Designing a minibinder against a Fusobacterium acetyltransferase

The target is ribosomal-protein-alanine acetyltransferase from Fusobacterium.

Target sequence: MNFRKARKEDIENILKIISHAKEYIKKNNSTQWNENYPNKETIINDIEKNIGYVLIVENLIRGYMVVDFSDDEIYKNIKGKWKTSDSYASIHRCAIHKELRGQGYGTELFKFAEKLALSKNVRSVRVDTAPENETMKHLFNKNGYEYCGTVFITGEKVAYEKLLTSNLEYK

Starting minibinder: QVYDLLRRLAKDEESYELLKGMIEAAQRGEYKEALRIAKTPEFKEALRDFKENAKSSYSGERLYGALTSLVSKVAREAAKQ

This is the structural model for those sequences.
């Protein structure tokens, strides 16, 4: 199992994983994910910005995520308080192949993103999800993310943050 | 604010007001009014132009996705009324 930057030849496989995730999410909440987002152009943009990553398991693409180090204007307007005002990474557009769900690969996505952030001397990671997404909220809590408040994107999202240490490998 | 980002990425002020108007109607639960706005050619053009501008930033792409999700929700909710 390993992670690497997404490449243009990965796009078809990434879109299949996202398409199946959309079907799963559709029955559970009023998420911003639909037939128009994320789409092929979204993934192309992620790749061109070098912020998209794939999870490889047994030489197959089995997951996708964005790790983005740019400021997020939506996060500036949190109702609540972030734990720090320092630089941060954000994790977005996470999807795991349906056959791998419930097997700890969600935790592996967070571990990778945190390691990547530390490699860039960034010691904070921020995430958000729909208030009704109990699966993601449990995953955030399990991985040491703490609730910081709400952010607004045509509807409210719950926002979480984790502060990282430089000795990640020894914990 | 989210409306600051919406205004910055909309093609012009008229487009911004159409996008904002649909969002606000939906948030008030006025789904038939929100749907009426969303069905106009002017709104559809505003959303298309917004999509092109939103490609330049992650927050813009998130807002575009949320807008399209809201249009889908509005259509579903309006059908119930």
């Amino acid at each position: 199992m390993n992670f690497r930057k997404a490449r243009k030849e990965d796009i078809e496989n990434i879109l299949k994983i996202i398409s199946h995730a959309k079907e799963y999410i559709k029955k559970n909440n009023s998420t911003q994910w639909n037939e128009n987002y994320p789409n092929k152009e979204t993934i192309i943009n992620d790749i061109e910005k070098n912020i998209g990553y794939v999870l490889i398991v047994e030489n197959l693409i089995r997951g996708y995520m964005v790790v983005d180090f740019s400021d997020d204007e939506i996060y500036k307007n949190i109702k609540g308080k972030w734990k720090t005002s320092d630089s941060y990474a954000s994790i977005h557009r996470c999807a795991i192949h349906k056959e791998l769900r419930g097997q700890g690969y969600g935790t592996e996505l967070f571990k990778f993103a945190e390691k990547l952030a530390l490699s860039k001397n960034v010691r904070s990671v921020r995430v958000d999800t729909a208030p009704e997404n109990e699966t993601m909220k449990h995953l955030f809590n399990k991985n040491g993310y703490e609730y910081c408040g709400t952010v607004f994107i045509t509807g409210e999202k719950v926002a979480y943050e984790k502060l990282l240490t430089s000795n990640l490998e020894y914990k | 604010q989210v409306y600051d980002l919406l205004r910055r990425l909309a093609k012009d002020e008229e487009s911004y007001e159409l996008l904002k108007g649909m969002i606000e109607a939906a948030q008030r639960g006025e789904y038939k009014e929100a749907l009426r706005i969303a069905k106009t050619p002017e709104f559809k053009e505003a959303l298309r132009d917004f999509k092109e501008n939103a490609k330049s930033s992650y927050s813009g792409e998130r807002l575009y996705g949320a807008l399209t999700s809201l249009v889908s929700k509005v259509a579903r909710e309006a059908a119930k009324q």

The structures here are computed rather than measured, so every effect on binding is a prediction.

We begin with S59R. The binder's S59, in helix 5, hydrogen-bonds to the target's D72 and the backbone of E73. The substitution is a predicted loss for binding, and the starting design remains the incumbent. The variant has no reliable placement on the target. Arginine might seem a natural partner for acidic residues, but it is probably too long for a spot where serine reaches the backbone.

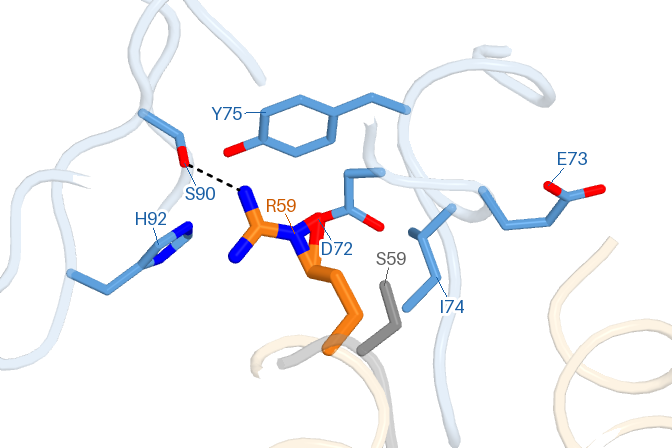
S59R near the target's D72 and E73, with the old side chain gray, the new one orange and target residues blue. Each close-up shows one of several predicted models, with close polar atoms joined by dashes; the text goes by what most predictions agree on, which may be fewer bonds.

The next trial is Q27N, in helix 2, where the glutamine rests against the target's F152. As a result, predicted affinity is gained, and this variant becomes the incumbent. Asparagine keeps that contact and adds a hydrogen bond to the target's T154 backbone, suggesting that the shorter side chain positions its amide better. Elsewhere, binder I23 reaches target F152, and binder Y58 hydrogen-bonds to target S90.

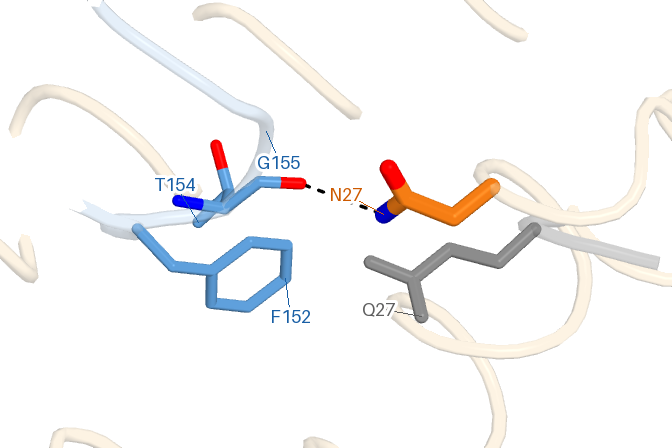
Q27N with the target's F152, T154 and G155.

Now we try E61D, in helix 5. In the incumbent, the glutamate hydrogen-bonds to the target's N45 and forms a salt bridge with K49, but also lies near the negative D46. With E61D, modelled binding improves, and we carry it forward. Aspartate pairs with the target's R93, as glutamate did in the starting model, while binder Y64 and T68 settle against target Y37. Shortening the side chain plausibly keeps a useful charge while escaping repulsion from D46.

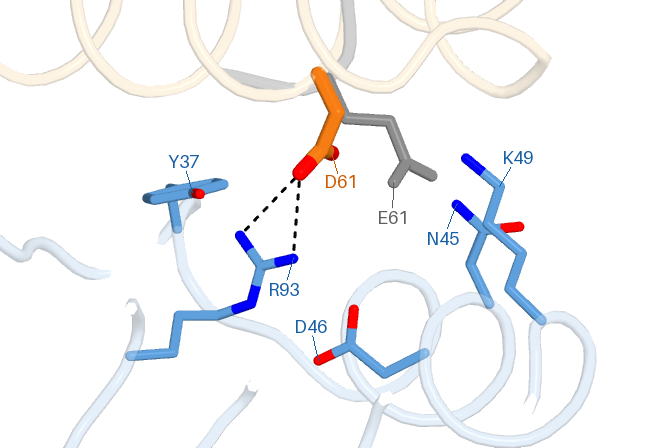
E61D among the target's N45, D46, K49 and R93.

Next comes V2I/I23L. The binder's V2, in helix 1, touches target F152 and I153, and its I23, in helix 2, touches F152 and T154. The pair makes predicted binding much weaker. The new isoleucine also reaches target I74, but the leucine loses F152, as does binder N27. This patch may be sensitive to exact side-chain shape, though we cannot say which substitution is responsible.

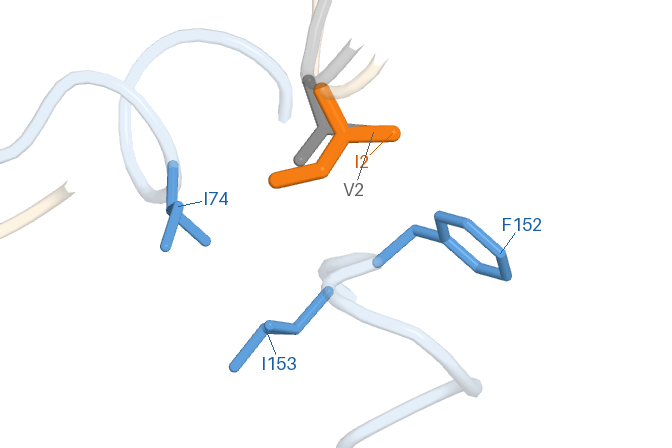
V2I with the target's I74, F152 and I153.

We then evaluate K51I/A66M. The binder's K51, in helix 4, forms a salt bridge with target E41, while its A66, in helix 5, sits against I153 and T154 and bonds to T154 through its backbone. This binder is predicted to bind far more weakly than the incumbent, and the model cannot dock it with confidence. Isoleucine offers E41 no polar partner, and methionine may overfill the space alanine occupies. Either could contribute.

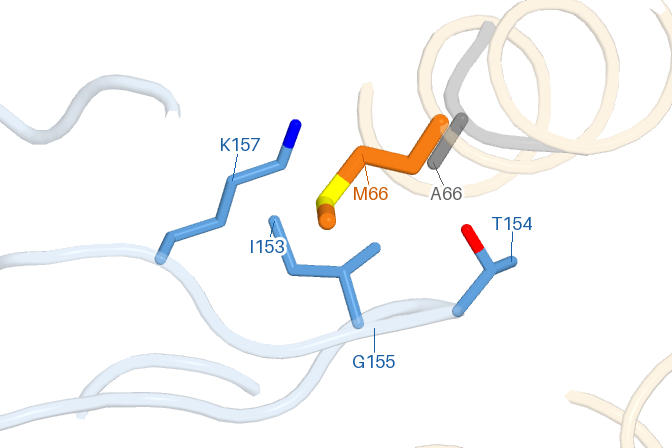
A66M near the target's I153 and T154, with the variant laid onto the earlier design's pose.

We turn to S69F, in helix 5. The serine nestles against the target's Q32 and hydrogen-bonds to its backbone. S69F is a large predicted loss for binding. The ring lies on the target's T31 and Q32 without that bond, and the binder's K55 and R62 lose contacts farther away. A bulky group so near the target's backbone probably shifts the whole helix.

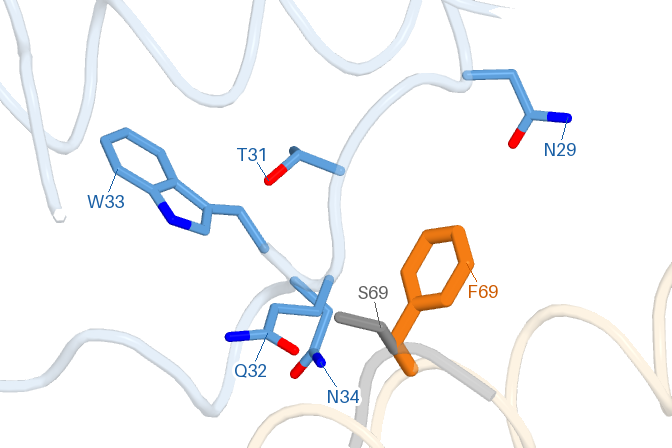
S69F beside the target's T31, Q32 and N34.

In the same helix, L67R replaces a leucine that leans on the target's T154. As a result, a great deal of predicted affinity is lost. No dependable bound arrangement emerges, so there are no new contacts to read. A likely explanation is that a charged group is costly in a largely nonpolar contact.

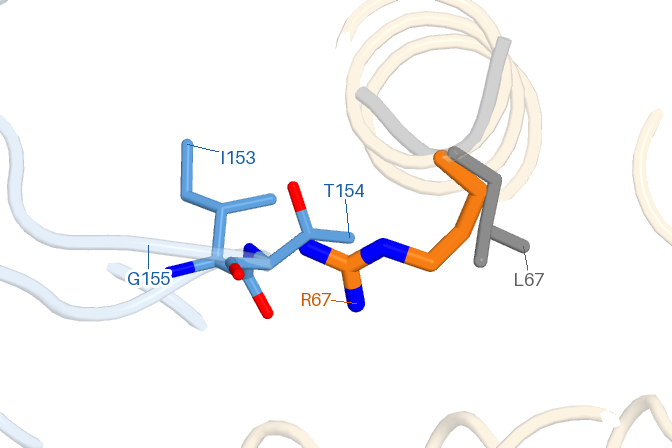
L67R near the target's I153, T154 and G155, with the variant laid onto the earlier design's pose.

The following trial is Q1D/S69D. The binder's N-terminal Q1 touches target N77, and its S69 bonds to the Q32 backbone. With this pair, predicted binding weakens. D1 only grazes N77, and D69 contacts target T31 and Q32 without a hydrogen bond. Binder Y64 and T68 also leave target Y37. A carboxylate normally cannot donate a hydrogen bond as serine does, which may matter, but the two substitutions are not separated here.

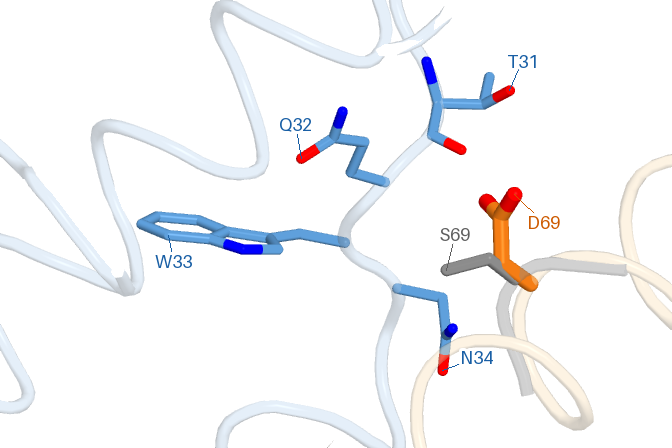
S69D beside the target's T31, Q32 and N34.

Farther along helix 5 we try R76K. The arginine hydrogen-bonds to the target's N29 backbone and touches N29 and T31. R76K makes predicted binding essentially no different, so the incumbent keeps its arginine. Lysine retains the backbone bond and trades the T31 contact for another hydrogen bond to N29. Either long, basic side chain seems able to do this job.

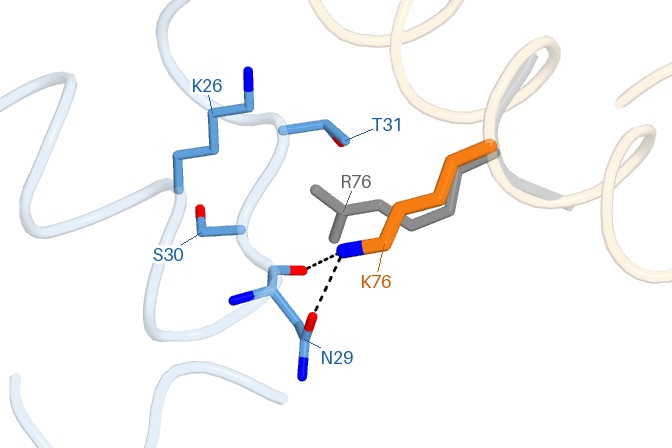
R76K with the target's N29, S30 and T31.

We next evaluate N27L, where the asparagine touches target F152 and bonds to the T154 backbone. This binder is expected to bind much more weakly than the incumbent. Leucine still meets F152, but the hydrogen bond disappears, and binder I23 loses its own contact with that ring. Since leucine and asparagine are similar in size, the result points to the value of a well-placed amide.

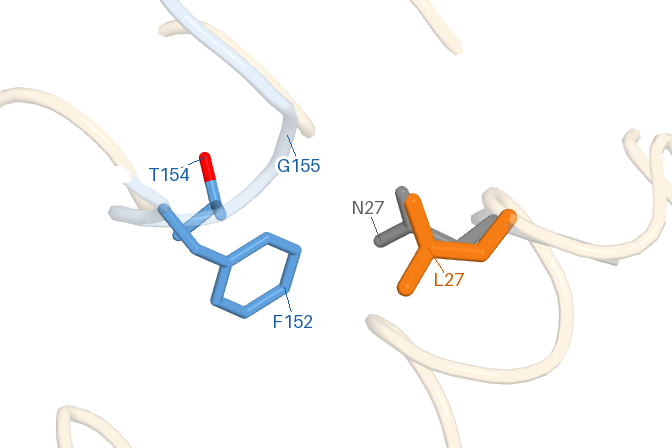
N27L with the target's F152, T154 and G155.

Now consider Q1I/R62Q. The binder's Q1 touches target N77, while its R62, in helix 5, forms salt bridges with D72 and D128 and lies against I74 and H92. The pair is a large predicted loss for binding and leaves the complex without a trustworthy pose. Removing a positive charge from between two aspartates is the natural suspect, although R62Q is not tested alone.

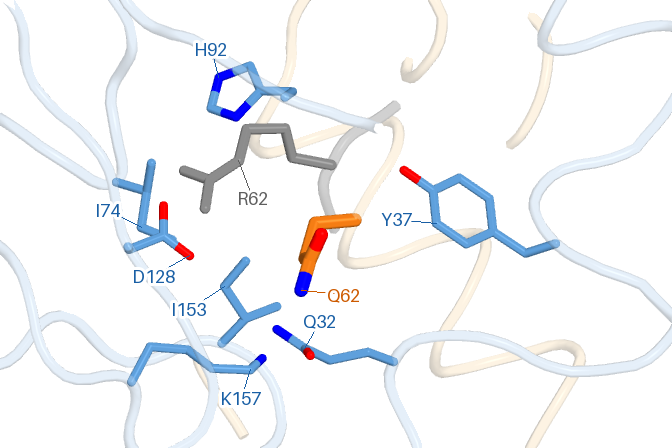
R62Q among the target's I74, H92, D128 and I153.

S69V returns us to the serine that bonds to the target's Q32 backbone. As a result of this substitution, predicted affinity is lost. Valine touches target Q32 and Y37 but cannot make that bond, and a hydrogen bond to target N34 passes from binder T68 to S72. Taken with the phenylalanine and aspartate variants, this suggests that the site prefers a small side chain bearing a hydroxyl.

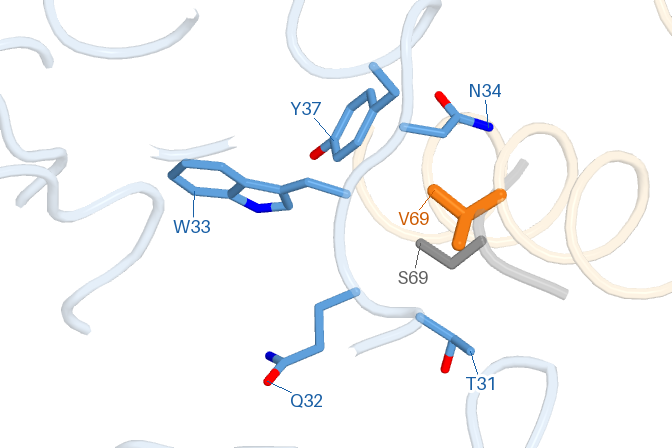
S69V with the target's Q32, N34 and Y37.

One position along, L70F changes another leucine that rests on the target's T154. With L70F, modelled binding weakens sharply. Phenylalanine still touches T154, but binder A66 no longer packs there, I23 parts from target F152, and T68 from target Y37. The larger ring may wedge the surfaces apart.

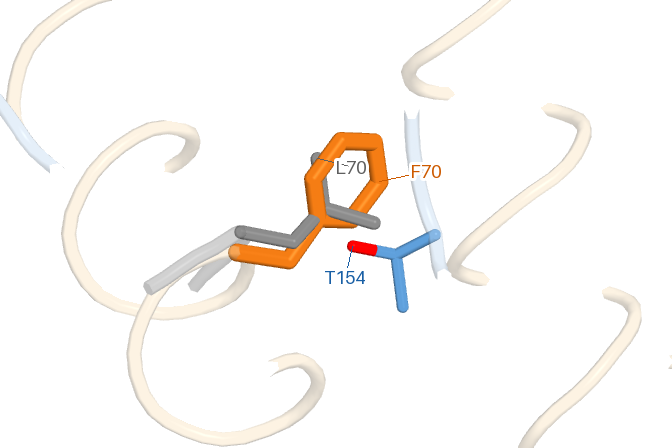
L70F next to the target's T154.

Back in helix 4, K51Y replaces the lysine that pairs with the target's E41. K51Y makes predicted binding stronger and gives us a new incumbent. Tyrosine both hydrogen-bonds to E41 and packs against it, apparently a good exchange for the salt bridge. Binder S56 and D61 gain hydrogen bonds to target K49 and Y37, respectively. Binder S69 loses its bond to the target's Q32 backbone, so that particular bond appears dispensable.

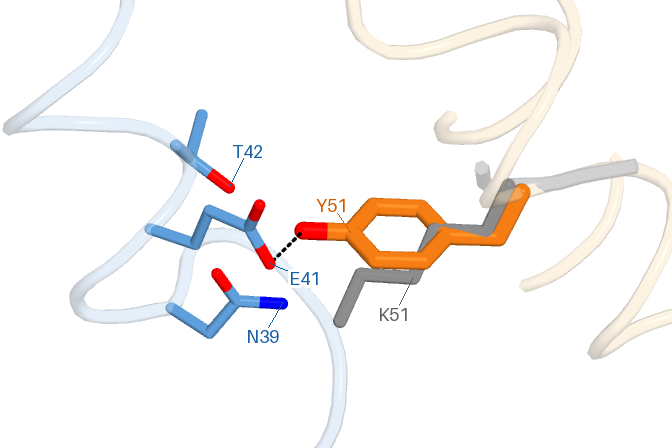
K51Y with the target's N39, E41 and T42.

We now evaluate T68I, in helix 5. The threonine hydrogen-bonds to the target's N34 through both backbone and side chain, and it touches Y37. This binder is predicted to bind more weakly than the incumbent. Isoleucine preserves the backbone bond and the Y37 contact, but gives up the side-chain bond. Binder S72 picks up a bond to N34, yet position 68 seems to need a polar group of its own.

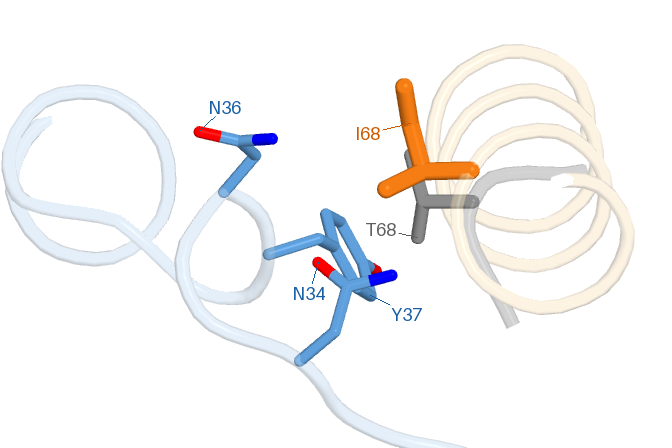
T68I with the target's N34, N36 and Y37.

Then comes Y58K/T68N, both in helix 5. The binder's Y58 lies against target D68, S70, D72 and H92 and hydrogen-bonds to S90 and H92, while its T68 engages N34 and Y37. The pair is a predicted gain for binding and is carried forward. K58 leaves H92, keeps the S90 bond and adds one to the S70 backbone, bringing positive charge near two aspartates. N68 keeps both bonds to N34 and now packs against it too. Both changes make chemical sense, and neither can claim the credit alone.

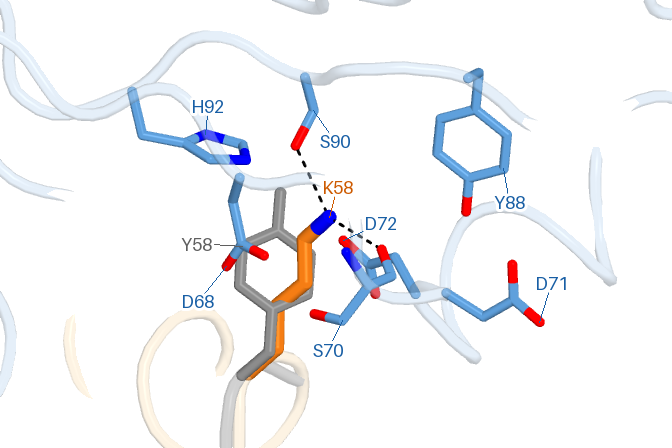
Y58K among the target's D68, S70, D72 and S90.

We also try Q1K/K73Q. The binder's Q1 now only brushes target N77, and its K73, in helix 5, touches T31. As a result of the pair, predicted affinity is neither appreciably gained nor lost, and the incumbent stands. The new residues make the same contacts as the old, suggesting that neither depends much on charge, though opposing effects could cancel.

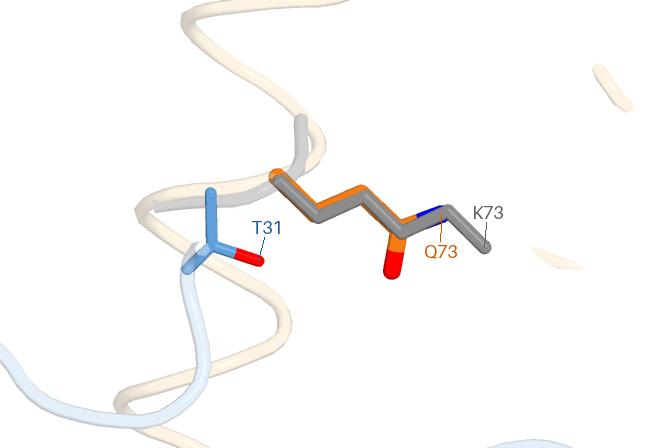
K73Q next to the target's T31.

The best design overall carries Q27N/K51Y/Y58K/E61D/T68N. It is predicted to bind far better than the starting design, with a confidently modelled interface.

Final minibinder: QVYDLLRRLAKDEESYELLKGMIEAANRGEYKEALRIAKTPEFKEALRDFYENAKSSKSGDRLYGALNSLVSKVAREAAKQ

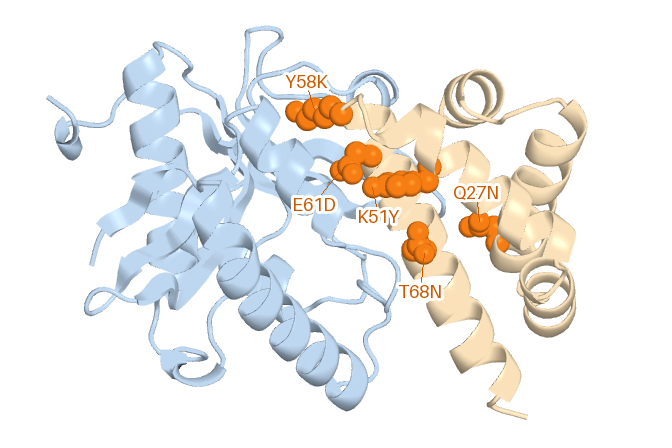
The whole final complex, with the target pale blue, the binder pale orange and side chains that differ from the start shown as orange spheres.

So what does this target want? The predictions favor an interface carried mainly by helix 5, with charges matched to their surroundings. Binder K58 and R62 face the target's acidic D68, D72 and D128, although evidence for both comes from paired substitutions. The short acid D61 meets target R93. Small serines suit binder positions 59 and 69, close to the target's backbone, and position 68 favors a polar partner for target N34.

Against the target's F152, I153 and T154, the models favor keeping the binder's V2, I23, L63, A66, L67 and L70 as a close nonpolar fit, with N27 supplying a hydrogen bond to the T154 backbone. Tyrosine at binder position 51 suits target E41, while position 76 accepts arginine or lysine, and positions 1 and 73 appear more forgiving. The predictions argue against extra bulk at binder positions 59, 69 and 70, a positive charge at 67, and nonpolar replacements for the hydrogen-bonding side chains at 27, 68 and 69.